The target is a LytTR family transcriptional regulator from Chitinophagaceae, possibly a single domain of it: MNLIHIPTNKGVKVVMPQNIIRIEASSSYCKVYFDNEYPLTVAKILHWFEEKLSDDFFYRIHRTHLVNRHFISEVSADYKLTLLNGEQFQVSKRKKNMFRSKVA

The starting design is a 92-residue minibinder: MPEELSDKDVDLLLQFVFDVIEPLLQSDDPNLRRAGSQMMRMLEQFAGDEDDDEEAIYRFFQQIIDFLERNGLTEEARELRRRLIRALRRNQ

Computed backbone of the complex, before any changes:
């Protein structure tokens, strides 16, 4: 288990990656969504998270979305993801080949 | 053969756009503040757009470049264009 140290406006938050559901890029920041905590706003680009998190488990499905595979409950034939919490995300056209290679 | 911008390059280009916006929003010149506000709206709309193909991404950066030029921010437009061209050449 590799902890990630996320800078925040209040200091540094030490996070277990398995608790991260997804990360969403918005304007100049990202929001980190957790299974059991409030979302965290981080002044980093989404690629910063991709460098810190394992690409075996965190998939860039859109220029604005990085999703933890462990929270995906269903993948439709047209690559719409349903998460365990019921949220749905469409894998973008340019990401479908990468996503297909990662899933069976 | 990837002829598209990488995720890293798109993220870095967007960061540059934000870096241009920030001082505009802080400017004493109300025209520059208005330009910064409009660019922020363009950036926010792009972030919310589900359309994520290469043409949409390229079109967004061209729109920003054109906006910068129309508002007399020619050095910023030139720099964004240079970065966009470099990123396209790195898409190997």
């Amino acid at each position: 288990m590799n902890l990630i140290h996320i800078p925040t406006n209040k200091g540094v938050k030490v996070v277990m990656p398995q608790n991260i559901i997804r990360i969403e890029a918005s304007s100049s920041y990202c929001k980190v969504y957790f299974d059991n905590e409030y979302p965290l706003t981080v002044a980093k680009i989404l690629h910063w998270f991709e460098e810190k998190l394992s690409d075996d488990f965190f998939y860039r499905i859109h220029r604005t979305h990085l999703v933890n595979r462990h929270f995906i409950s269903e993948v439709s034939a047209d690559y719409k993801l349903t998460l365990l919490n019921g949220e749905q995300f469409q894998v973008s056209k340019r990401k479908k080949n990468m996503f297909r290679s990662k899933v069976a | 053969m990837p002829e598209e911008l990488s995720d890293k390059d798109v993220d870095l280009l967007l960061q540059f756009v934000f870096d241009v916006i920030e001082p505009l929003l802080q400017s004493d010149d109300p025209n520059l503040r208005r330009a910064g506000s409009q660019m922020m709206r363009m950036l926010e709309q792009f972030a919310g757009d589900e359309d994520d193909d290469e043409e949409a991404i390229y079109r967004f950066f061209q729109q920003i470049i054109d906006f910068l030029e129309r508002n007399g921010l020619t050095e910023e437009a030139r720099e964004l264009r240079r970065r966009l061209i470099r990123a396209l050449r790195r898409n190997q």

The site is rich in positive charge, supplied by the target's R60, R63, R94 and K95. From the binder's first helix, D7 forms salt bridges with target R94 and K95, and D11 forms one with target R60. Further along, binder L12 and Q15 lie against target I45. An acidic loop between the binder's second and third helices meets the target around H62, R63, S92 and R94.

All structures here are modeled, so every effect on binding is a prediction rather than a measurement. Each variant is built on and compared with the best design so far, called the template.

What does A47L/D52E do to the starting binder? Predicted binding is essentially unchanged. In the second helix, A47 only grazes target T64, while leucine rests against S26, S27 and T64. In the loop, glutamate preserves D52's salt bridges to target R63 and R94 and its hydrogen bond to S92. Together the changes bring no net benefit, and neither is kept.

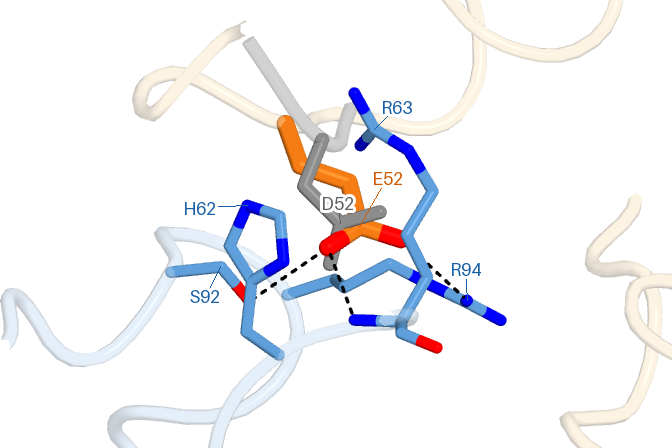
D52E, with the old side chain in gray, the new one in orange, and target H62, R63, S92 and R94 in blue. Here and below, any dashes link polar atoms that lie close in one sampled model; the text goes by what most predictions agree on, which may be fewer bonds.

How does the binder respond to D49E, earlier in the same loop? It ranks about the same. The residue's backbone hydrogen bond moves from target R63 to H62, and its binder neighbor E50 picks up a contact with target Q90. Both acids bond through the main chain, which may be why side-chain length matters little. The template stays.

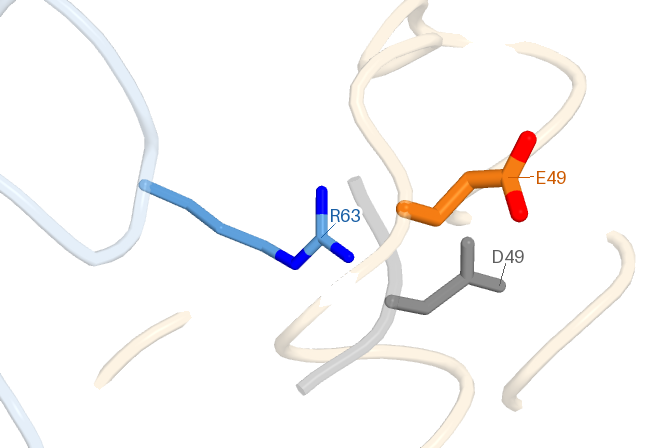
The binder's D49E change beside target R63.

What about D52Q, which puts a neutral amide in the binder's loop? Predicted binding is reduced. D52 pairs with target R63 and R94 and hydrogen-bonds to S92, whereas the glutamine variant cannot be placed reliably on the target. Similarly sized glutamate is tolerated here alongside A47L, so lost charge is a likelier cause than added length. D52 remains.

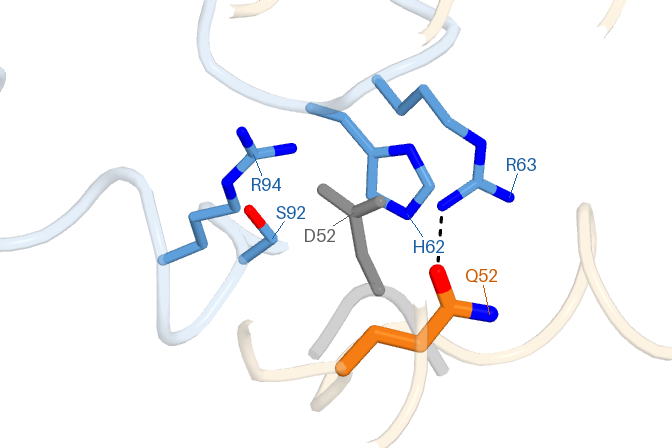
D52Q with target H62, R63, S92 and R94.

How does an amide fare at another binder loop position, with E50N? The calculation favors it. Binder E50 makes a backbone hydrogen bond to target H62, while N50 merely brushes R63, so its own contacts do not explain the gain. The pose shifts, however: binder V10 meets target R63, binder F46 leaves it, and binder D7 moves away from the like charge of the target's own E50. Binder D51 now holds the salt bridges to target R63 and R94, with D52 bonding to the backbone of K93 and R94. The benefit may come from this rearrangement, and E50N joins the template.

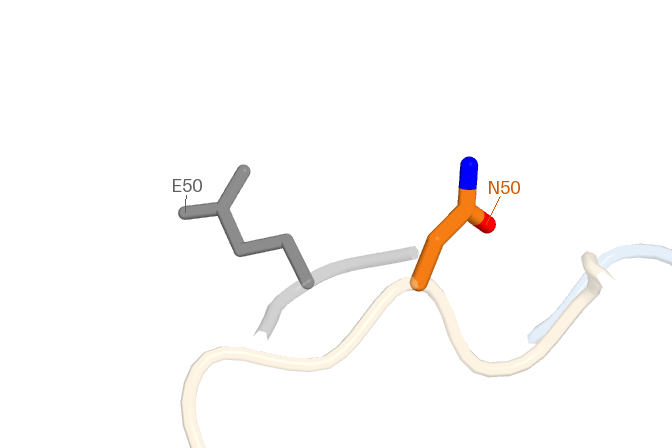
E50N in the binder, with the old binder laid onto the new pose.

Does E54D, shortening an acid in the binder's third helix, make a difference? Yes, it ranks worse and is dropped. E54 lightly touches target R63 and R94, and aspartate makes no lasting contact. In this pose the shorter side chain may fall short of the arginines, though such faint contacts are thin evidence.

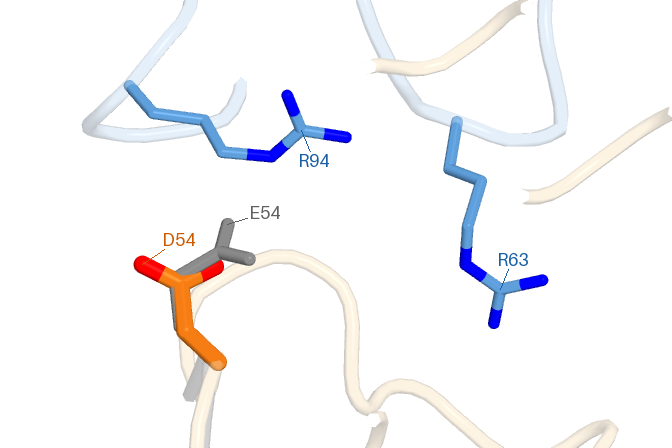
E54D shown with target R63 and R94.

What happens when D51N/D52N turns two neighboring binder aspartates into amides? Predicted binding is sharply reduced. In the template, D51 pairs with target R63 and R94, and D52 accepts hydrogen bonds from the backbone of target K93 and R94. The variant has no dependable pose. Asparagine preserves size while removing charge, which points to electrostatics, although the loss cannot be assigned to either position alone. Both aspartates stay.

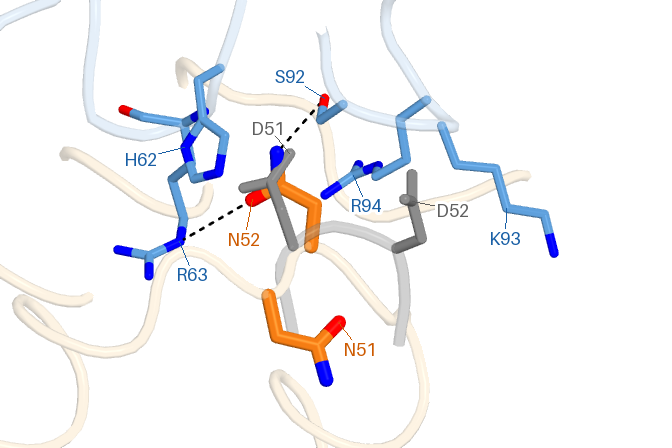
D51N/D52N among target H62, R63, S92, K93 and R94.

And if the binder takes D51E/I57Y? The ranking hardly moves. Glutamate in the loop retains the hydrogen bond to target S92 and the salt bridge to R94, though not the bridge to R63. In the third helix, tyrosine leans on target R63 as isoleucine does. Keeping an acid at 51 seems sufficient in this pairing, but neither change is adopted.

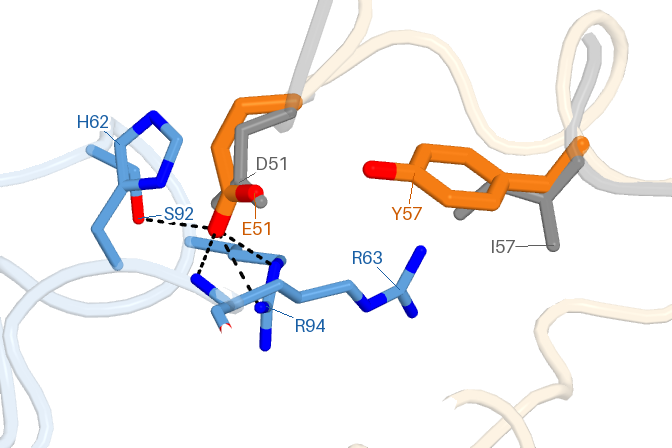
D51E/I57Y with target H62, R63, S92 and R94.

Does D53T, at the end of the binder's loop, matter? Predicted binding stays about level. D53 has no persistent partner, and threonine only skims target K93. Elsewhere, binder F46 regains target R63 while binder D51 loses some contacts with H62 and R63. This peripheral charge appears dispensable, but the template is left as it is.

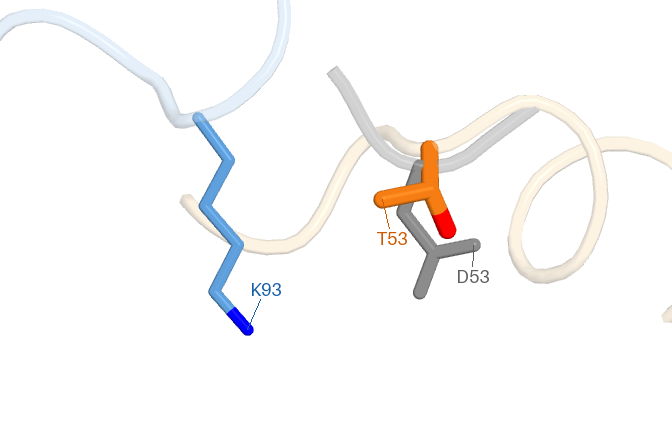
D53T near target K93, with the old binder laid onto the new pose.

What comes of D51L, a hydrophobic side chain in the binder's loop? It is disfavored by the calculation. Leucine keeps a backbone hydrogen bond to target R63 but gives up the salt bridges to R63 and R94 and the hydrogen bond to S92. Binder D52 loses contacts too. Since the variant with glutamate here holds its ground, this polar spot seems to prefer a carboxylate, and D51 is retained.

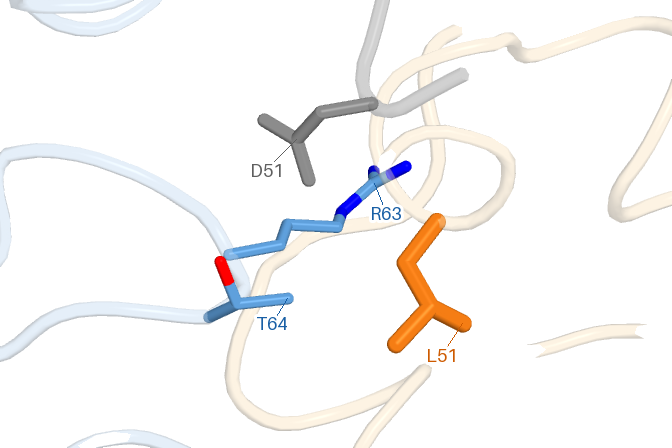
D51L beside target R63 and T64, with the old binder superimposed on the new pose.

How does D7N play out in the binder's first helix? It ranks far worse and is discarded. D7 sits against target R60 and pairs with R94 and K95, and with asparagine no convincing bound arrangement emerges. The two side chains are nearly the same shape, suggesting that the negative charge is what anchors this part of the helix.

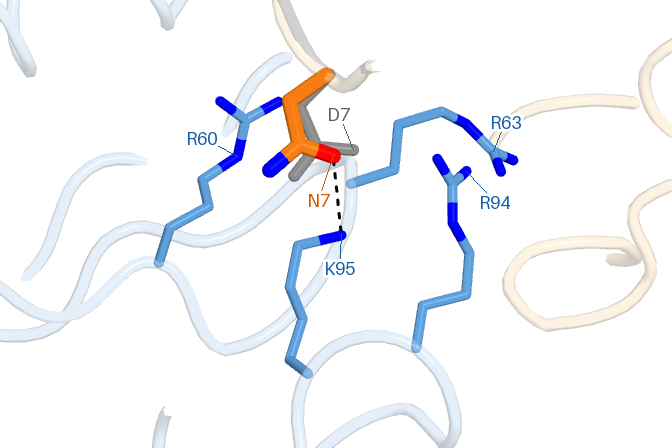
D7N with target R60, R63, R94 and K95.

What if D49G removes a binder loop side chain altogether? Predicted binding is about the same. D49 has no stable contact in this template, and glycine just grazes target R63. As with D49E earlier, the side chain seems to contribute little. The change is not carried forward.

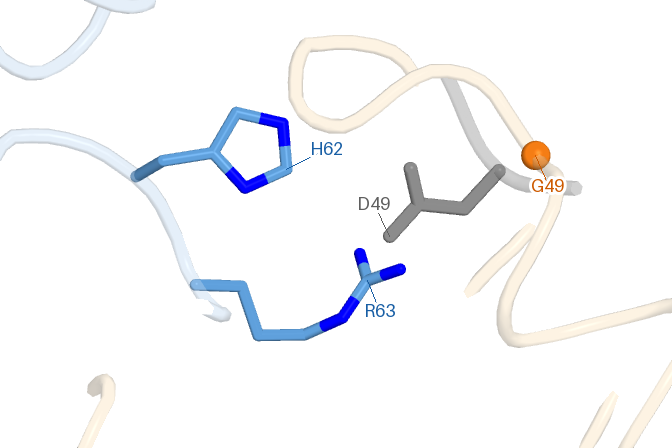
D49G alongside target H62 and R63.

What is the effect of reversing a charge in the binder's first helix with D11R? The calculation strongly disfavors it. D11 rests on target I45 and H47, hydrogen-bonds to the H47 backbone and pairs with R60. It also lies near target E50, which could in principle attract an arginine, yet the variant finds no reliable placement. A bulky positive group facing R60, along with the lost bonds, probably outweighs any such attraction. D11 stays.

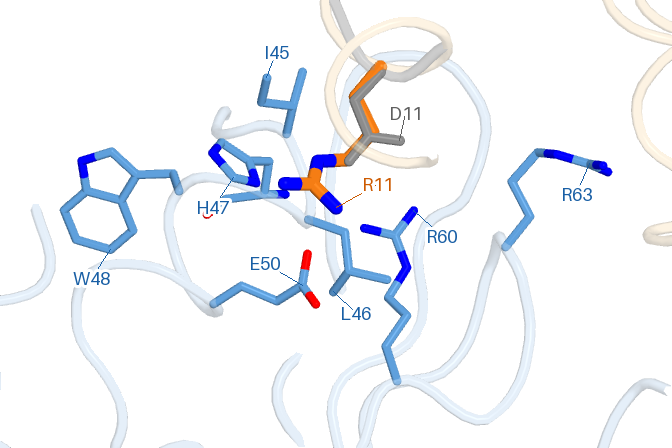
D11R laid onto the earlier design's pose, with target residues including I45, H47, E50 and R60.

Where does M42R/A47M, in the binder's second helix, leave the design? Predicted binding is improved. Position 42 has no consistent target contact before or after. A47 has none in this template either, but M47 lies against target T64 and makes a backbone hydrogen bond to R63. The pose shifts again, with binder F46 bonding to R63 through its backbone and binder V10 moving off it. The contacts make A47M the more obvious candidate, but no variant isolates it, and leucine also reaches T64 in A47L/D52E without a gain. Both changes enter the template.

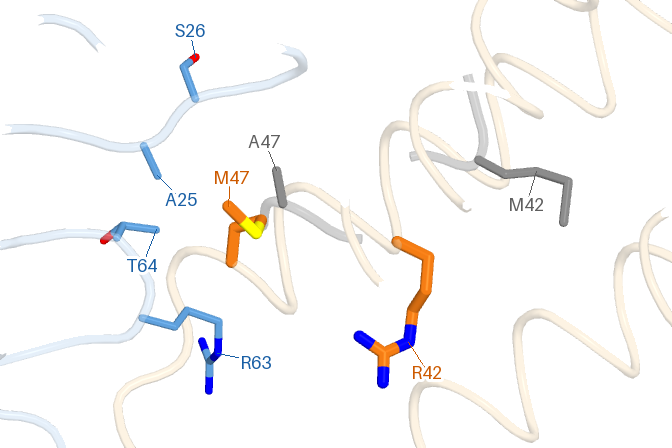
M42R/A47M with target A25, S26, R63 and T64.

How do aromatic rings fare in the binder's first helix, with D7W/D11Y? This variant ranks far below the template and is set aside. The aspartates provide salt bridges to target R60, R94 and K95, and with the rings in their place the model settles on no trustworthy pose. Lost charge and added bulk could both contribute, in line with the earlier single changes at these positions.

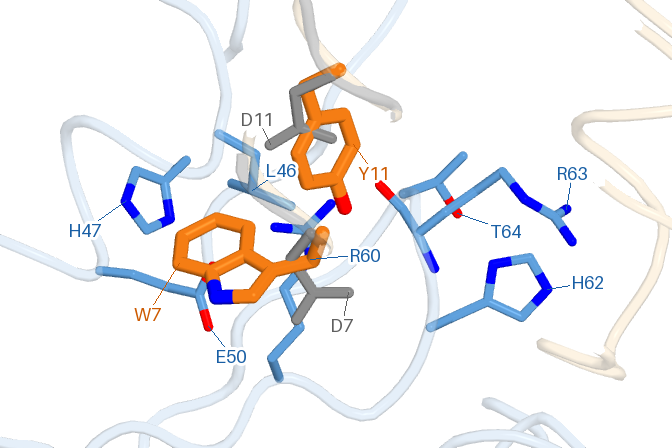
D7W/D11Y laid onto the earlier design's pose, with target residues including H47, E50, R60 and R63.

What does V10E do on that same binder helix? Predicted binding is greatly improved. Valine makes only glancing contact with target R94, whereas glutamate forms a salt bridge with target R63. The likely reason is that a longer, negative side chain lets an underused position reach the basic patch, adding to the charge pairs of binder D7 and D11. This variant becomes the template.

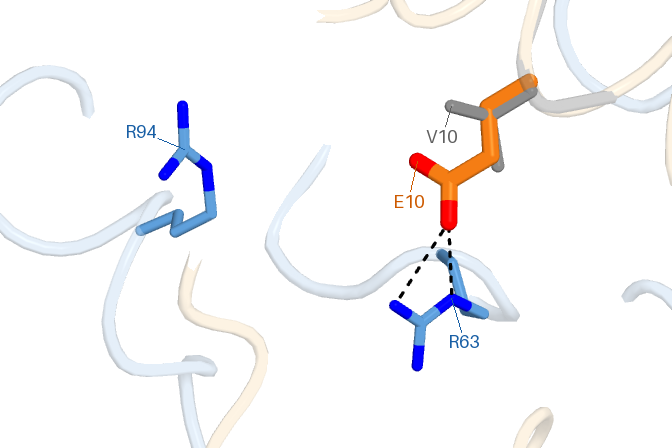
V10E with target R63 and R94.

How does the binder change E54D behave on this template? It ranks about the same and is not kept. E54 brushes target R94, and D54 forms a salt bridge with it, to no evident advantage. The same change ranks worse on the earlier template, so its effect appears to depend on the pose and the surrounding residues.

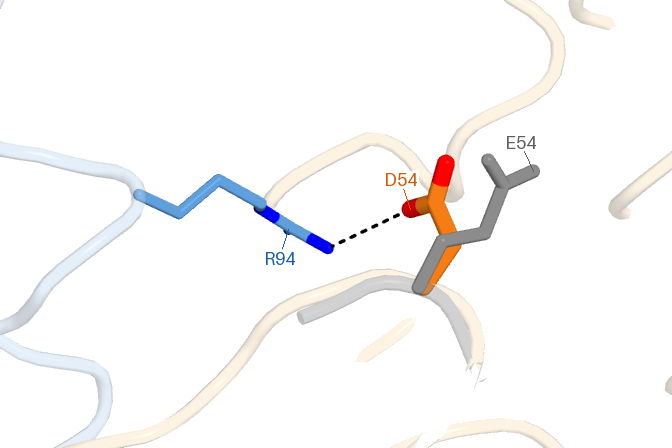
E54D next to target R94.

The best design overall carries V10E/M42R/A47M/E50N. It ranks far better than the start, and its interface is predicted with confidence. Its sequence is: MPEELSDKDEDLLLQFVFDVIEPLLQSDDPNLRRAGSQMMRRLEQFMGDNDDDEEAIYRFFQQIIDFLERNGLTEEARELRRRLIRALRRNQ

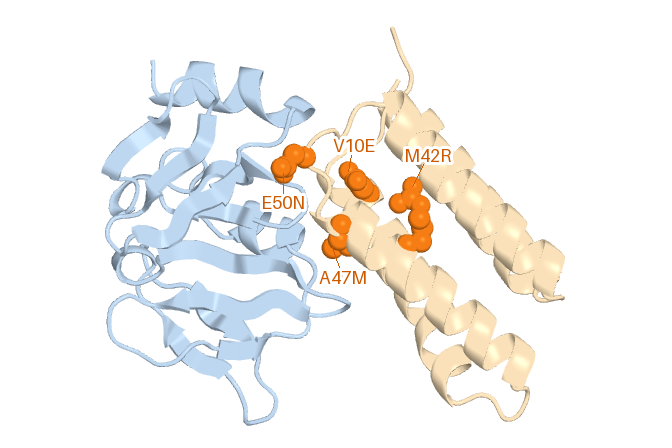
The whole final complex, with the target in pale blue, the binder in pale orange and the side chains that differ from the start as orange spheres.

Against this target, the predictions favor a first helix that presents three acids to the basic patch. In the final model, binder D7 pairs with target K95, binder E10 with target R63, and binder D11 with target R60, while also bonding to the H47 backbone. Packing surrounds these charges: binder K8 on target H47, L12 and Q15 on target I45, and F18 on target S27 and S28. From the other helices, binder F46, M47 and I57 set nonpolar side chains against target R63, T64 and R94 respectively, although the gain with M47 is seen only together with R42.

In the binder's loop, placement seems to count for more than total charge. Asparagine is favored over glutamate at 50, where it ends up bonding to target H62 and the K93 backbone. Acids are preferred at 51 and 52, which trade roles as the pose shifts, and in the final model it is D52 that engages target S92 and the backbone of K93 and R94. Binder positions 49 and 53 tolerate the changes tried. What the calculations advise against is neutralizing D7, reversing the charge of D11, putting aromatics at both, or replacing the acids at 51 and 52 with neutral side chains.